Antibody swaps against a MerR family transcriptional regulator

The target was a MerR family transcriptional regulator from Actinomycetes: MRIGALSRETGVSPRLLRYYEEQGLLTSFREEGGHRRYGQDAPVVVRRIRTLLAAGLPTKVIRDVLPCASGSGEVLDACTLGHLRDRLAALEQQLTEIRTARDSLAALVAATEHAEQTAPLAGAA

The starting antibody Fv, numbered sequentially along each chain, was: VH: EVKLVESGGGLVQPGGSLSLSCAASGFTFNKYMMTWVRQPPGKALEWLALILSLGGGTTTEYSASVKGRFTISRDNSQSILYLQMNALRAEDSATYYCTRGGLAYDDMDYWGQGTTLTVSS VL: DIQMTQSPASLSVSVGETVTITCRATKNDDEYVAWYQQKQGRSPQLLVYAADKLADGVPSRFSGSGSGTQFSLRINSLQSEDFGNYYCQHDSENSITFGGGTKLEIK

Modelled complex:
Amino acid sequence: MRIGALSRETGVSPRLLRYYEEQGLLTSFREEGGHRRYGQDAPVVVRRIRTLLAAGLPTKVIRDVLPCASGSGEVLDACTLGHLRDRLAALEQQLTEIRTARDSLAALVAATEHAEQTAPLAGAA
Amino acid sequence: EVKLVESGGGLVQPGGSLSLSCAASGFTFNKYMMTWVRQPPGKALEWLALILSLGGGTTTEYSASVKGRFTISRDNSQSILYLQMNALRAEDSATYYCTRGGLAYDDMDYWGQGTTLTVSS
Amino acid sequence: DIQMTQSPASLSVSVGETVTITCRATKNDDEYVAWYQQKQGRSPQLLVYAADKLADGVPSRFSGSGSGTQFSLRINSLQSEDFGNYYCQHDSENSITFGGGTKLEIK
Repeated sequence: MRIGALSRETGVSPRLLRYYEEQGLLTSFREEGGHRRYGQDAPVVVRRIRTLLAAGLPTKVIRDVLPCASGSGEVLDACTLGHLRDRLAALEQQLTEIRTARDSLAALVAATEHAEQTAPLAGAA
Repeated sequence: EVKLVESGGGLVQPGGSLSLSCAASGFTFNKYMMTWVRQPPGKALEWLALILSLGGGTTTEYSASVKGRFTISRDNSQSILYLQMNALRAEDSATYYCTRGGLAYDDMDYWGQGTTLTVSS
Repeated sequence: DIQMTQSPASLSVSVGETVTITCRATKNDDEYVAWYQQKQGRSPQLLVYAADKLADGVPSRFSGSGSGTQFSLRINSLQSEDFGNYYCQHDSENSITFGGGTKLEIK
């Protein structure tokens, strides 16, 4: 299929599809006339790329794990587990940091609101 | 709502430099390709540059008319798009629009109101 | 780069008429066009993307068609708010190209 058809089938812009090819994630062939042509499995490969990007994997890591991915692109093979576990651990650490920041801010808001409700009129200076 | 606001236009002498900015709001900025398009008074639209989303490595592309003179960049933390313009010429006089690219296609689904650049002595 | 030839350059028509604007690319790269409307003193607005898909909020009297090297925008039952400039835009591997525009005027 050509790039326009792949774009319409996957909902991914032609420029992103060309970027994926440049990064070694997606393979195309040039037909007579110079147009890009993709194999019948290209939509599945694009869905795999999108799943791994949504999980926060960088493109260089995605390139390493794509050869071991199988199925519809929504379920990944066990050979990706090391990369997935590393990313999950990083996300868990980020969640902890964000939760701590949220709790600290919430405490500041509560303390500030309480001080406003109990404060003398500001014109006392 | 999606909002794009350009600023930084003005009067510049030939050979001068100017930086445009575009403040974006109402959407997740880093997911979208962004572009600059200009329109000289009474003339057609001309695409200048684009910068891909974070998932596209923020790769840049330039029209032949501005390659080497203009630089597109983005600050995803502040949701600001930039265009650095150097070696300005009289033919660069135009209204400059900030545009957002669609997620599934490379159309320009939202446009700012534009900022005007005049290059004259 | 691919050049886009947009025609006609101008049209003078009455409310209620049907108009067709065309864009022709210098070669077929299997990519599609978008169509934009620019009312006087305003920024452009997307009408059609991917050749035949209507943007949100655009009235159904607008339609796009075409593939390969030839693309068209059709406006059925022209309304007074439809007067202005129309541009096609083609996306290619190394550039984005606009047509020269079509000025749609009230007769």

All structures and outcomes here were predicted by computation, and none was checked by experiment.

The first mutant, VL Glu93Ile, was predicted to be harmful. In CDR-L3, the glutamate had rested against target Arg18 and formed a salt bridge with target Arg36. The isoleucine could not be placed reliably, but removing an acid from between arginines was a likely cost.

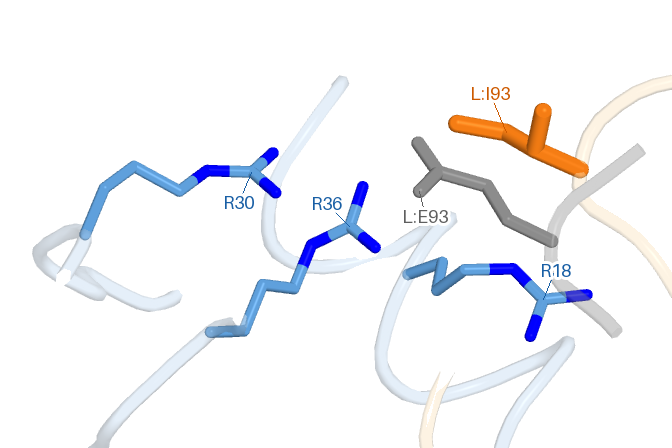
VL Glu93Ile near target Arg18, Arg30 and Arg36, with the old side chain gray, the new one orange and target residues blue. In every panel, a dashed line is a polar contact in that particular model; the text goes by what most predictions agree on, which may be fewer bonds.

VH Gly57Ala, in CDR-H2, was predicted to be helpful and became the baseline. Glycine had only grazed target Tyr19, whereas the alanine backbone hydrogen-bonded to it. VH Leu54 also engaged that tyrosine, and VH Met33 reached target Arg15 as VH Leu52 and Glu61 let go of it. The less flexible alanine may have settled the loop against the target helix.

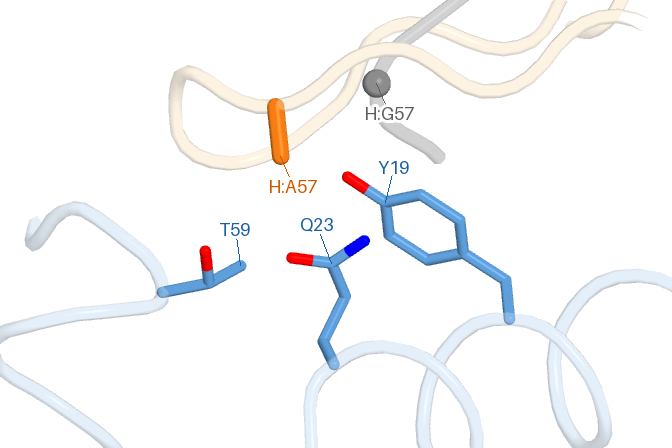
VH Gly57Ala with target Tyr19, Gln23 and Thr59.

In the same loop, VH Gly55Gln was predicted to be very harmful. The glycine backbone had hydrogen-bonded to target Thr59; glutamine instead contacted target Leu53 and Gly56. Hydrogen bonds from VH Thr59 to target Glu22 and from VH Leu103 to target Ser13 also disappeared. Glycine probably allowed a close backbone approach that a long side chain disrupted.

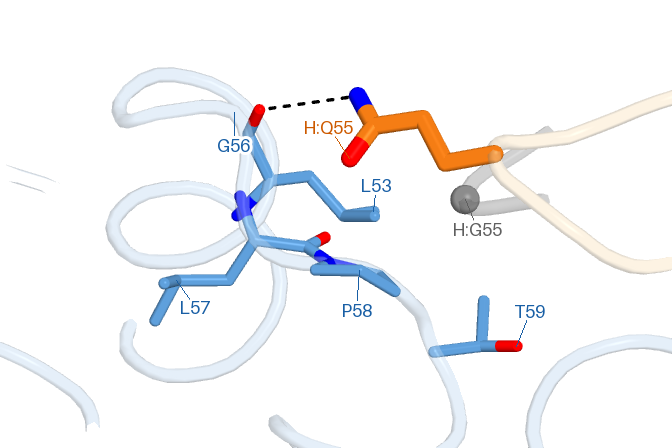
VH Gly55Gln with target Leu53, Gly56, Leu57, Pro58 and Thr59.

The prediction for VH Asp106Arg, in CDR-H3, was also very harmful. Aspartate had lain against target Arg15, hydrogen-bonding to its backbone and to target Ser13. The new arginine's position was uncertain, though a long, positive side chain seemed a poor substitute for a compact hydrogen-bond acceptor there.

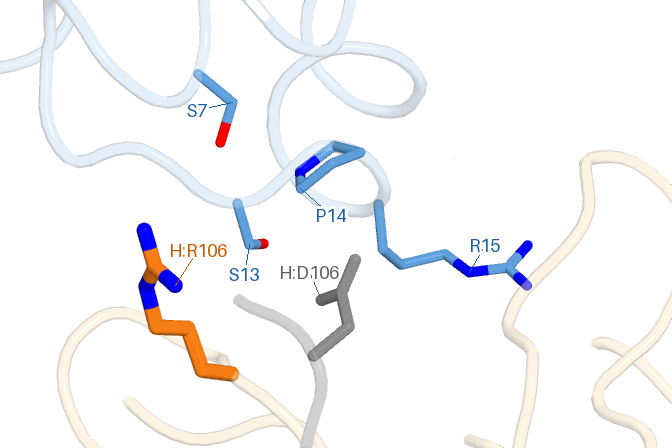
VH Asp106Arg, overlaid on the earlier design's pose, with target Ser7, Ser13, Pro14 and Arg15.

VH Asp106Gly was predicted to be harmful, though less severely. Only a marginal contact with target Ser13 replaced the aspartate's hydrogen bonds and packing. Since glycine added neither bulk nor positive charge, the two mutants together suggested that the aspartate's own interactions mattered.

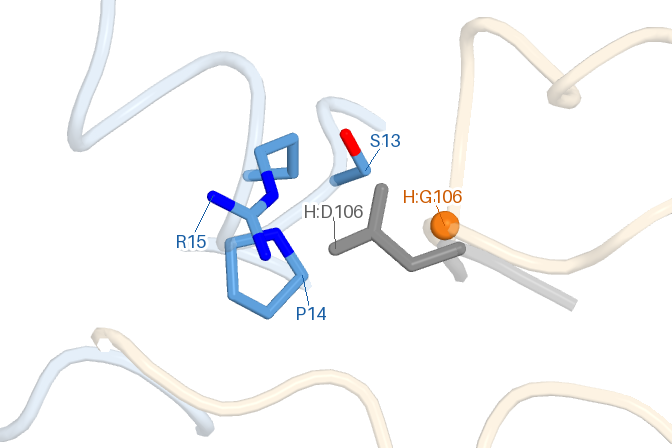
VH Asp106Gly with target Ser13, Pro14 and Arg15.

The next mutant paired VH Ala57Gly with VL Asn94Lys and was predicted to be harmful. Restoring glycine removed the backbone hydrogen bond to target Tyr19, along with the hold of VH Leu54 on that residue. VL position 94, in CDR-L3, had no stable target contact before or after. Undoing the earlier helpful swap could explain the result, leaving the lysine's effect unknown.

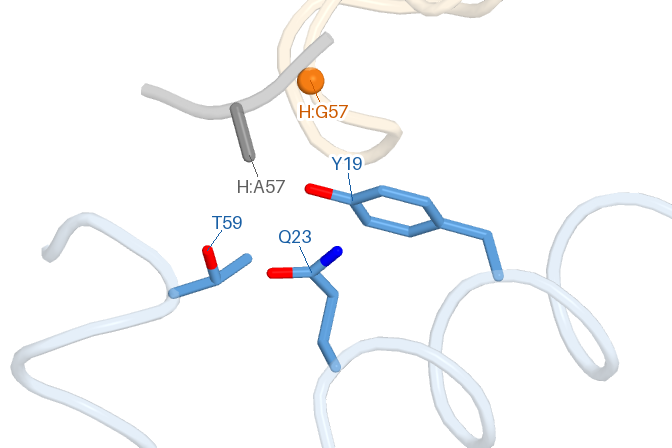
VH Ala57Gly with target Tyr19, Gln23 and Thr59.

Together, VH Ala104Pro and VL Asp29Leu were predicted to be harmful. In CDR-H3, proline kept the backbone hydrogen bond with target Ser13 and met target Gly11, but lost alanine's bond to target Ser7. Nearby VH Leu103 and Asp106 lost hydrogen bonds too. In CDR-L1, leucine gave up aspartate's faint contacts with target Ile3 and His35. Proline may have distorted its loop, but neither swap was tested alone.

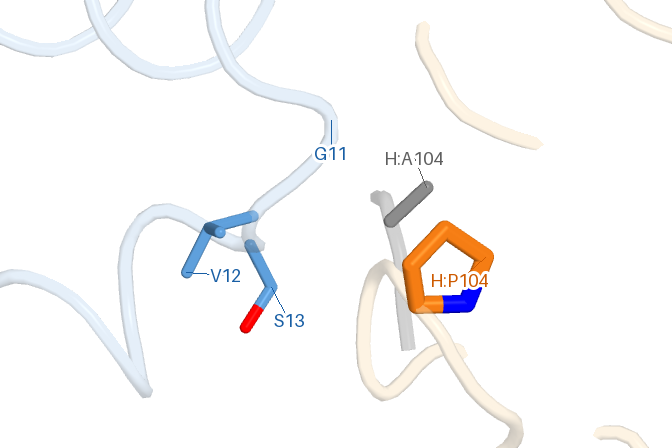
VH Ala104Pro with target Gly11, Val12 and Ser13.

VH Gly102Arg was predicted to be harmless but no better, so the baseline stayed. This CDR-H3 glycine had just brushed target Ser13, and arginine found no lasting partner. Its charge was presumably tolerated because it stayed clear of the target.

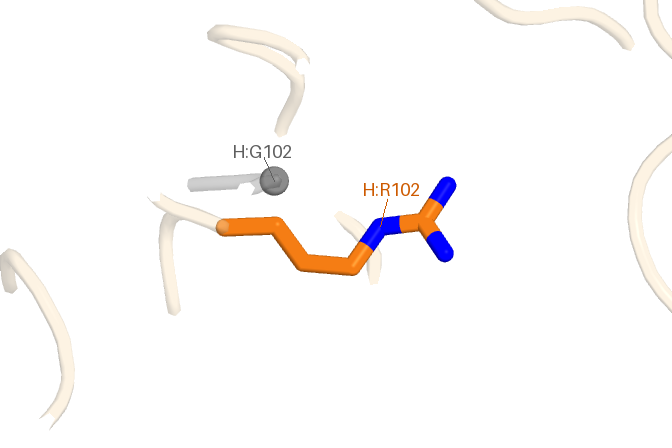
VH Gly102Arg, with no target residue close enough to be drawn.

Back in CDR-H2, VH Leu54Ile was predicted to be helpful and joined VH Ala57 in the baseline. Both leucine and isoleucine packed against target Tyr19 and Leu53 and made a backbone hydrogen bond to the tyrosine. Branching nearer the backbone may have suited this hydrophobic patch, but the unchanged contacts did not explain the gain.

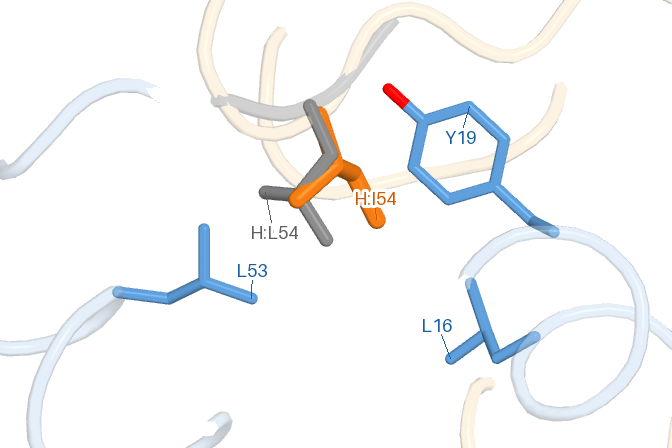
VH Leu54Ile with target Leu16, Tyr19 and Leu53.

VH Leu52Ile came out as harmless in the prediction, with no gain, and was not kept. Isoleucine preserved this CDR-H2 position's packing against target Leu16 and Tyr19 and added target Arg15. New contacts from VH Ala57 and Thr59 to target Gln23 may have been offset by those CDR-L1 lost with target Gly4 and Ser7.

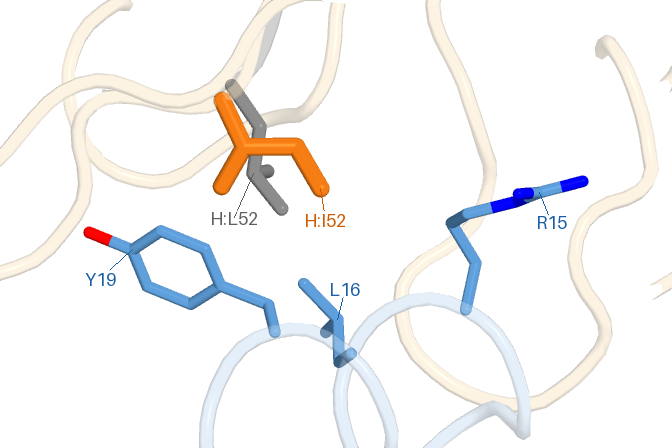
VH Leu52Ile with target Arg15, Leu16 and Tyr19.

Combining VH Leu52Ile with VL Glu31Tyr was predicted to be helpful, and both swaps entered the baseline. The isoleucine packed as it had alone. In CDR-L1, tyrosine kept glutamate's contacts with target Ile3 and Pro14 but traded the salt bridge to target Arg18 for packing against it. That arginine gained a salt bridge with VH Glu61 and a hydrogen bond to the VL Glu93 backbone, while a few backbone bonds were lost elsewhere. Because the isoleucine alone had been neutral, the gain probably came from the tyrosine's broad ring, possibly in cooperation with it.

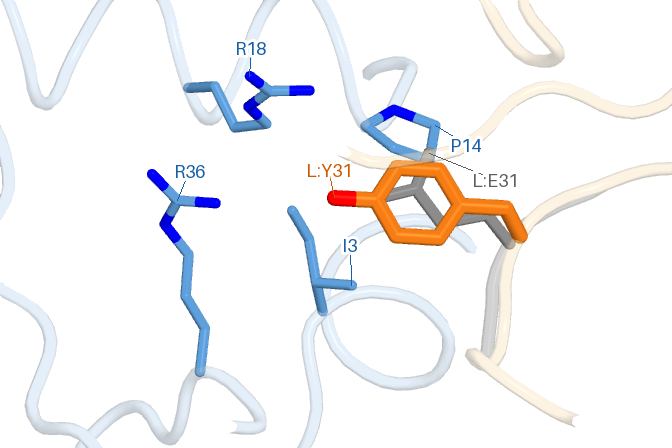
VL Glu31Tyr with target Ile3, Pro14, Arg18 and Arg36.

VL Ile96Arg, in CDR-L3, was predicted to be harmful. Isoleucine had scarcely reached target Arg15, whereas arginine brought positive charge close to both target Arg15 and Arg18. Repulsion was the likely cause, and VH Ile54 also lost its packing against target Tyr19.

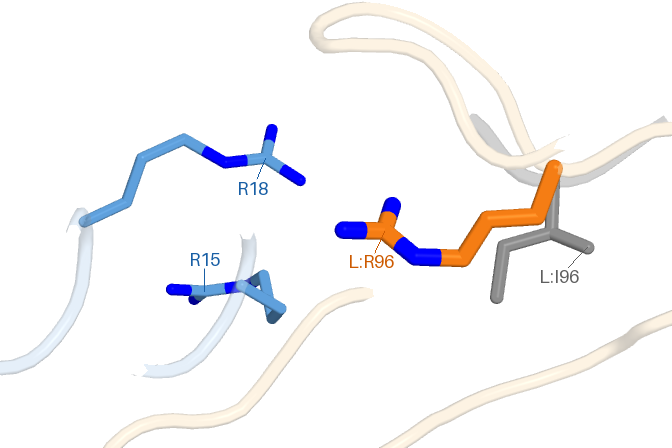
VL Ile96Arg with target Arg15 and Arg18.

A harmful effect was also predicted for VL Asp29Thr. Aspartate had made only glancing contact with target His35, and threonine made no consistent contact, so the local picture explained little. Farther away, VH Ile52, Ile54 and Gly55 each lost an interaction. The acid may have shaped CDR-L1 or complemented the target's positive surface, which would also fit the earlier mutant carrying leucine here.

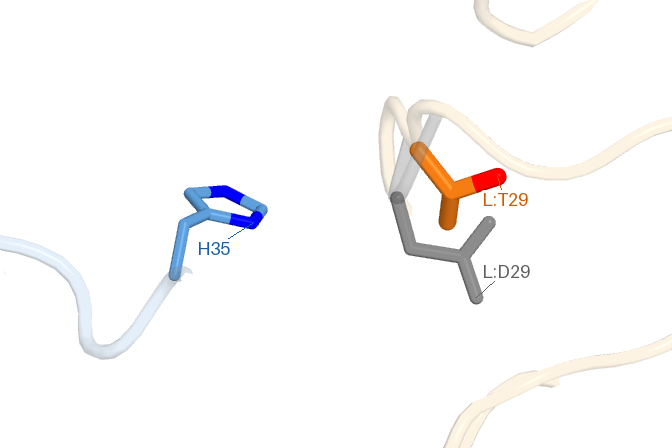
VL Asp29Thr with target His35.

VL Ser95Leu, in CDR-L3, was predicted to be harmless, leaving the baseline as it was. Both residues hydrogen-bonded to target Arg15 through the backbone, so the side chain apparently mattered little. VH Glu61 lost its salt bridge to that arginine without evident cost.

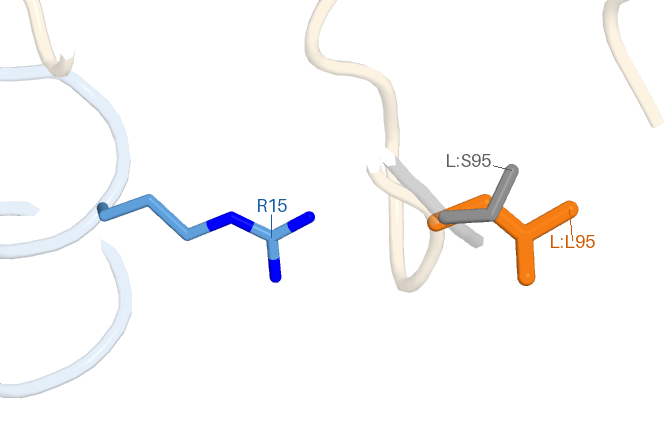
VL Ser95Leu with target Arg15.

The bulkier VL Ser95Trp was likewise predicted to be harmless and was not adopted. The backbone bond to target Arg15 faded to a slight touch, while the VL Ser92 backbone gained a bond to target Arg18. The position seemed tolerant of size.

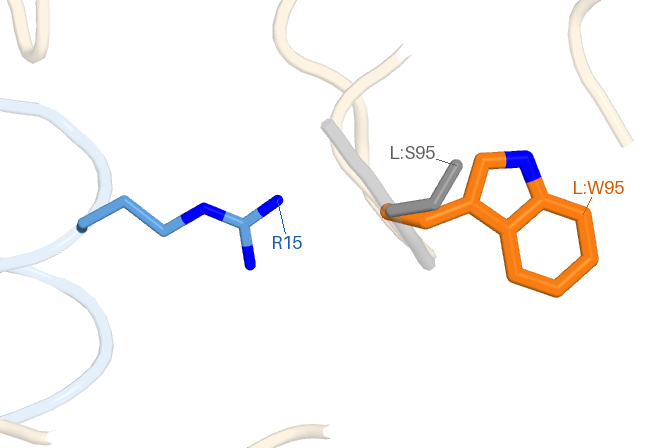
VL Ser95Trp with target Arg15.

The best design carried VH Leu52Ile, Leu54Ile and Gly57Ala with VL Glu31Tyr. It was predicted to be far better than the start, with a confidently modelled interface, and its sequence was: VH: EVKLVESGGGLVQPGGSLSLSCAASGFTFNKYMMTWVRQPPGKALEWLALIISIGGATTTEYSASVKGRFTISRDNSQSILYLQMNALRAEDSATYYCTRGGLAYDDMDYWGQGTTLTVSS VL: DIQMTQSPASLSVSVGETVTITCRATKNDDYYVAWYQQKQGRSPQLLVYAADKLADGVPSRFSGSGSGTQFSLRINSLQSEDFGNYYCQHDSENSITFGGGTKLEIK

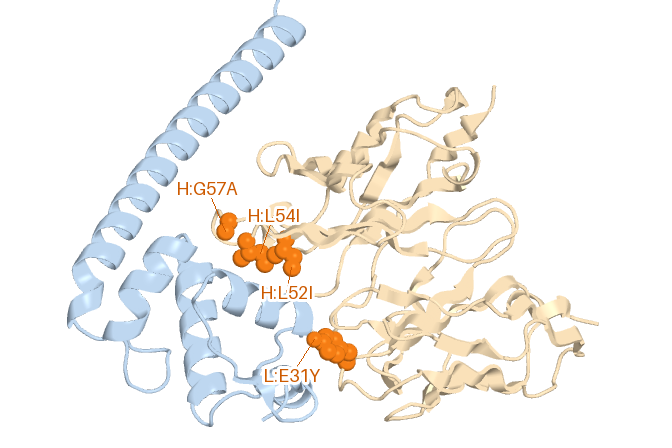
The whole final complex, with the target pale blue, the binder pale orange and side chains that differ from the start as orange spheres.

Overall, the predictions favored acids facing the target's arginines: VL Asp91 at Arg15, VL Glu93 at Arg30 and Arg36, and VH Asp106 hydrogen-bonding to target Ser13 and the Arg15 backbone. Of these, only VL Asp91 was never varied. Around target Leu16, Tyr19 and Leu53, they favored branched hydrophobic side chains, with isoleucine at VH 54 and either leucine or isoleucine at VH 52, supported by alanine at VH 57 and glycine at VH 55 for backbone hydrogen bonds. Tyrosine at VL 31, tested only alongside VH Ile52, appeared to suit target Ile3, Pro14 and Arg18. The predictions argued against replacing the acids at VH 106, VL 93 or VL 29, adding a long side chain at VH 55, or placing positive charge beside target Arg15 and Arg18.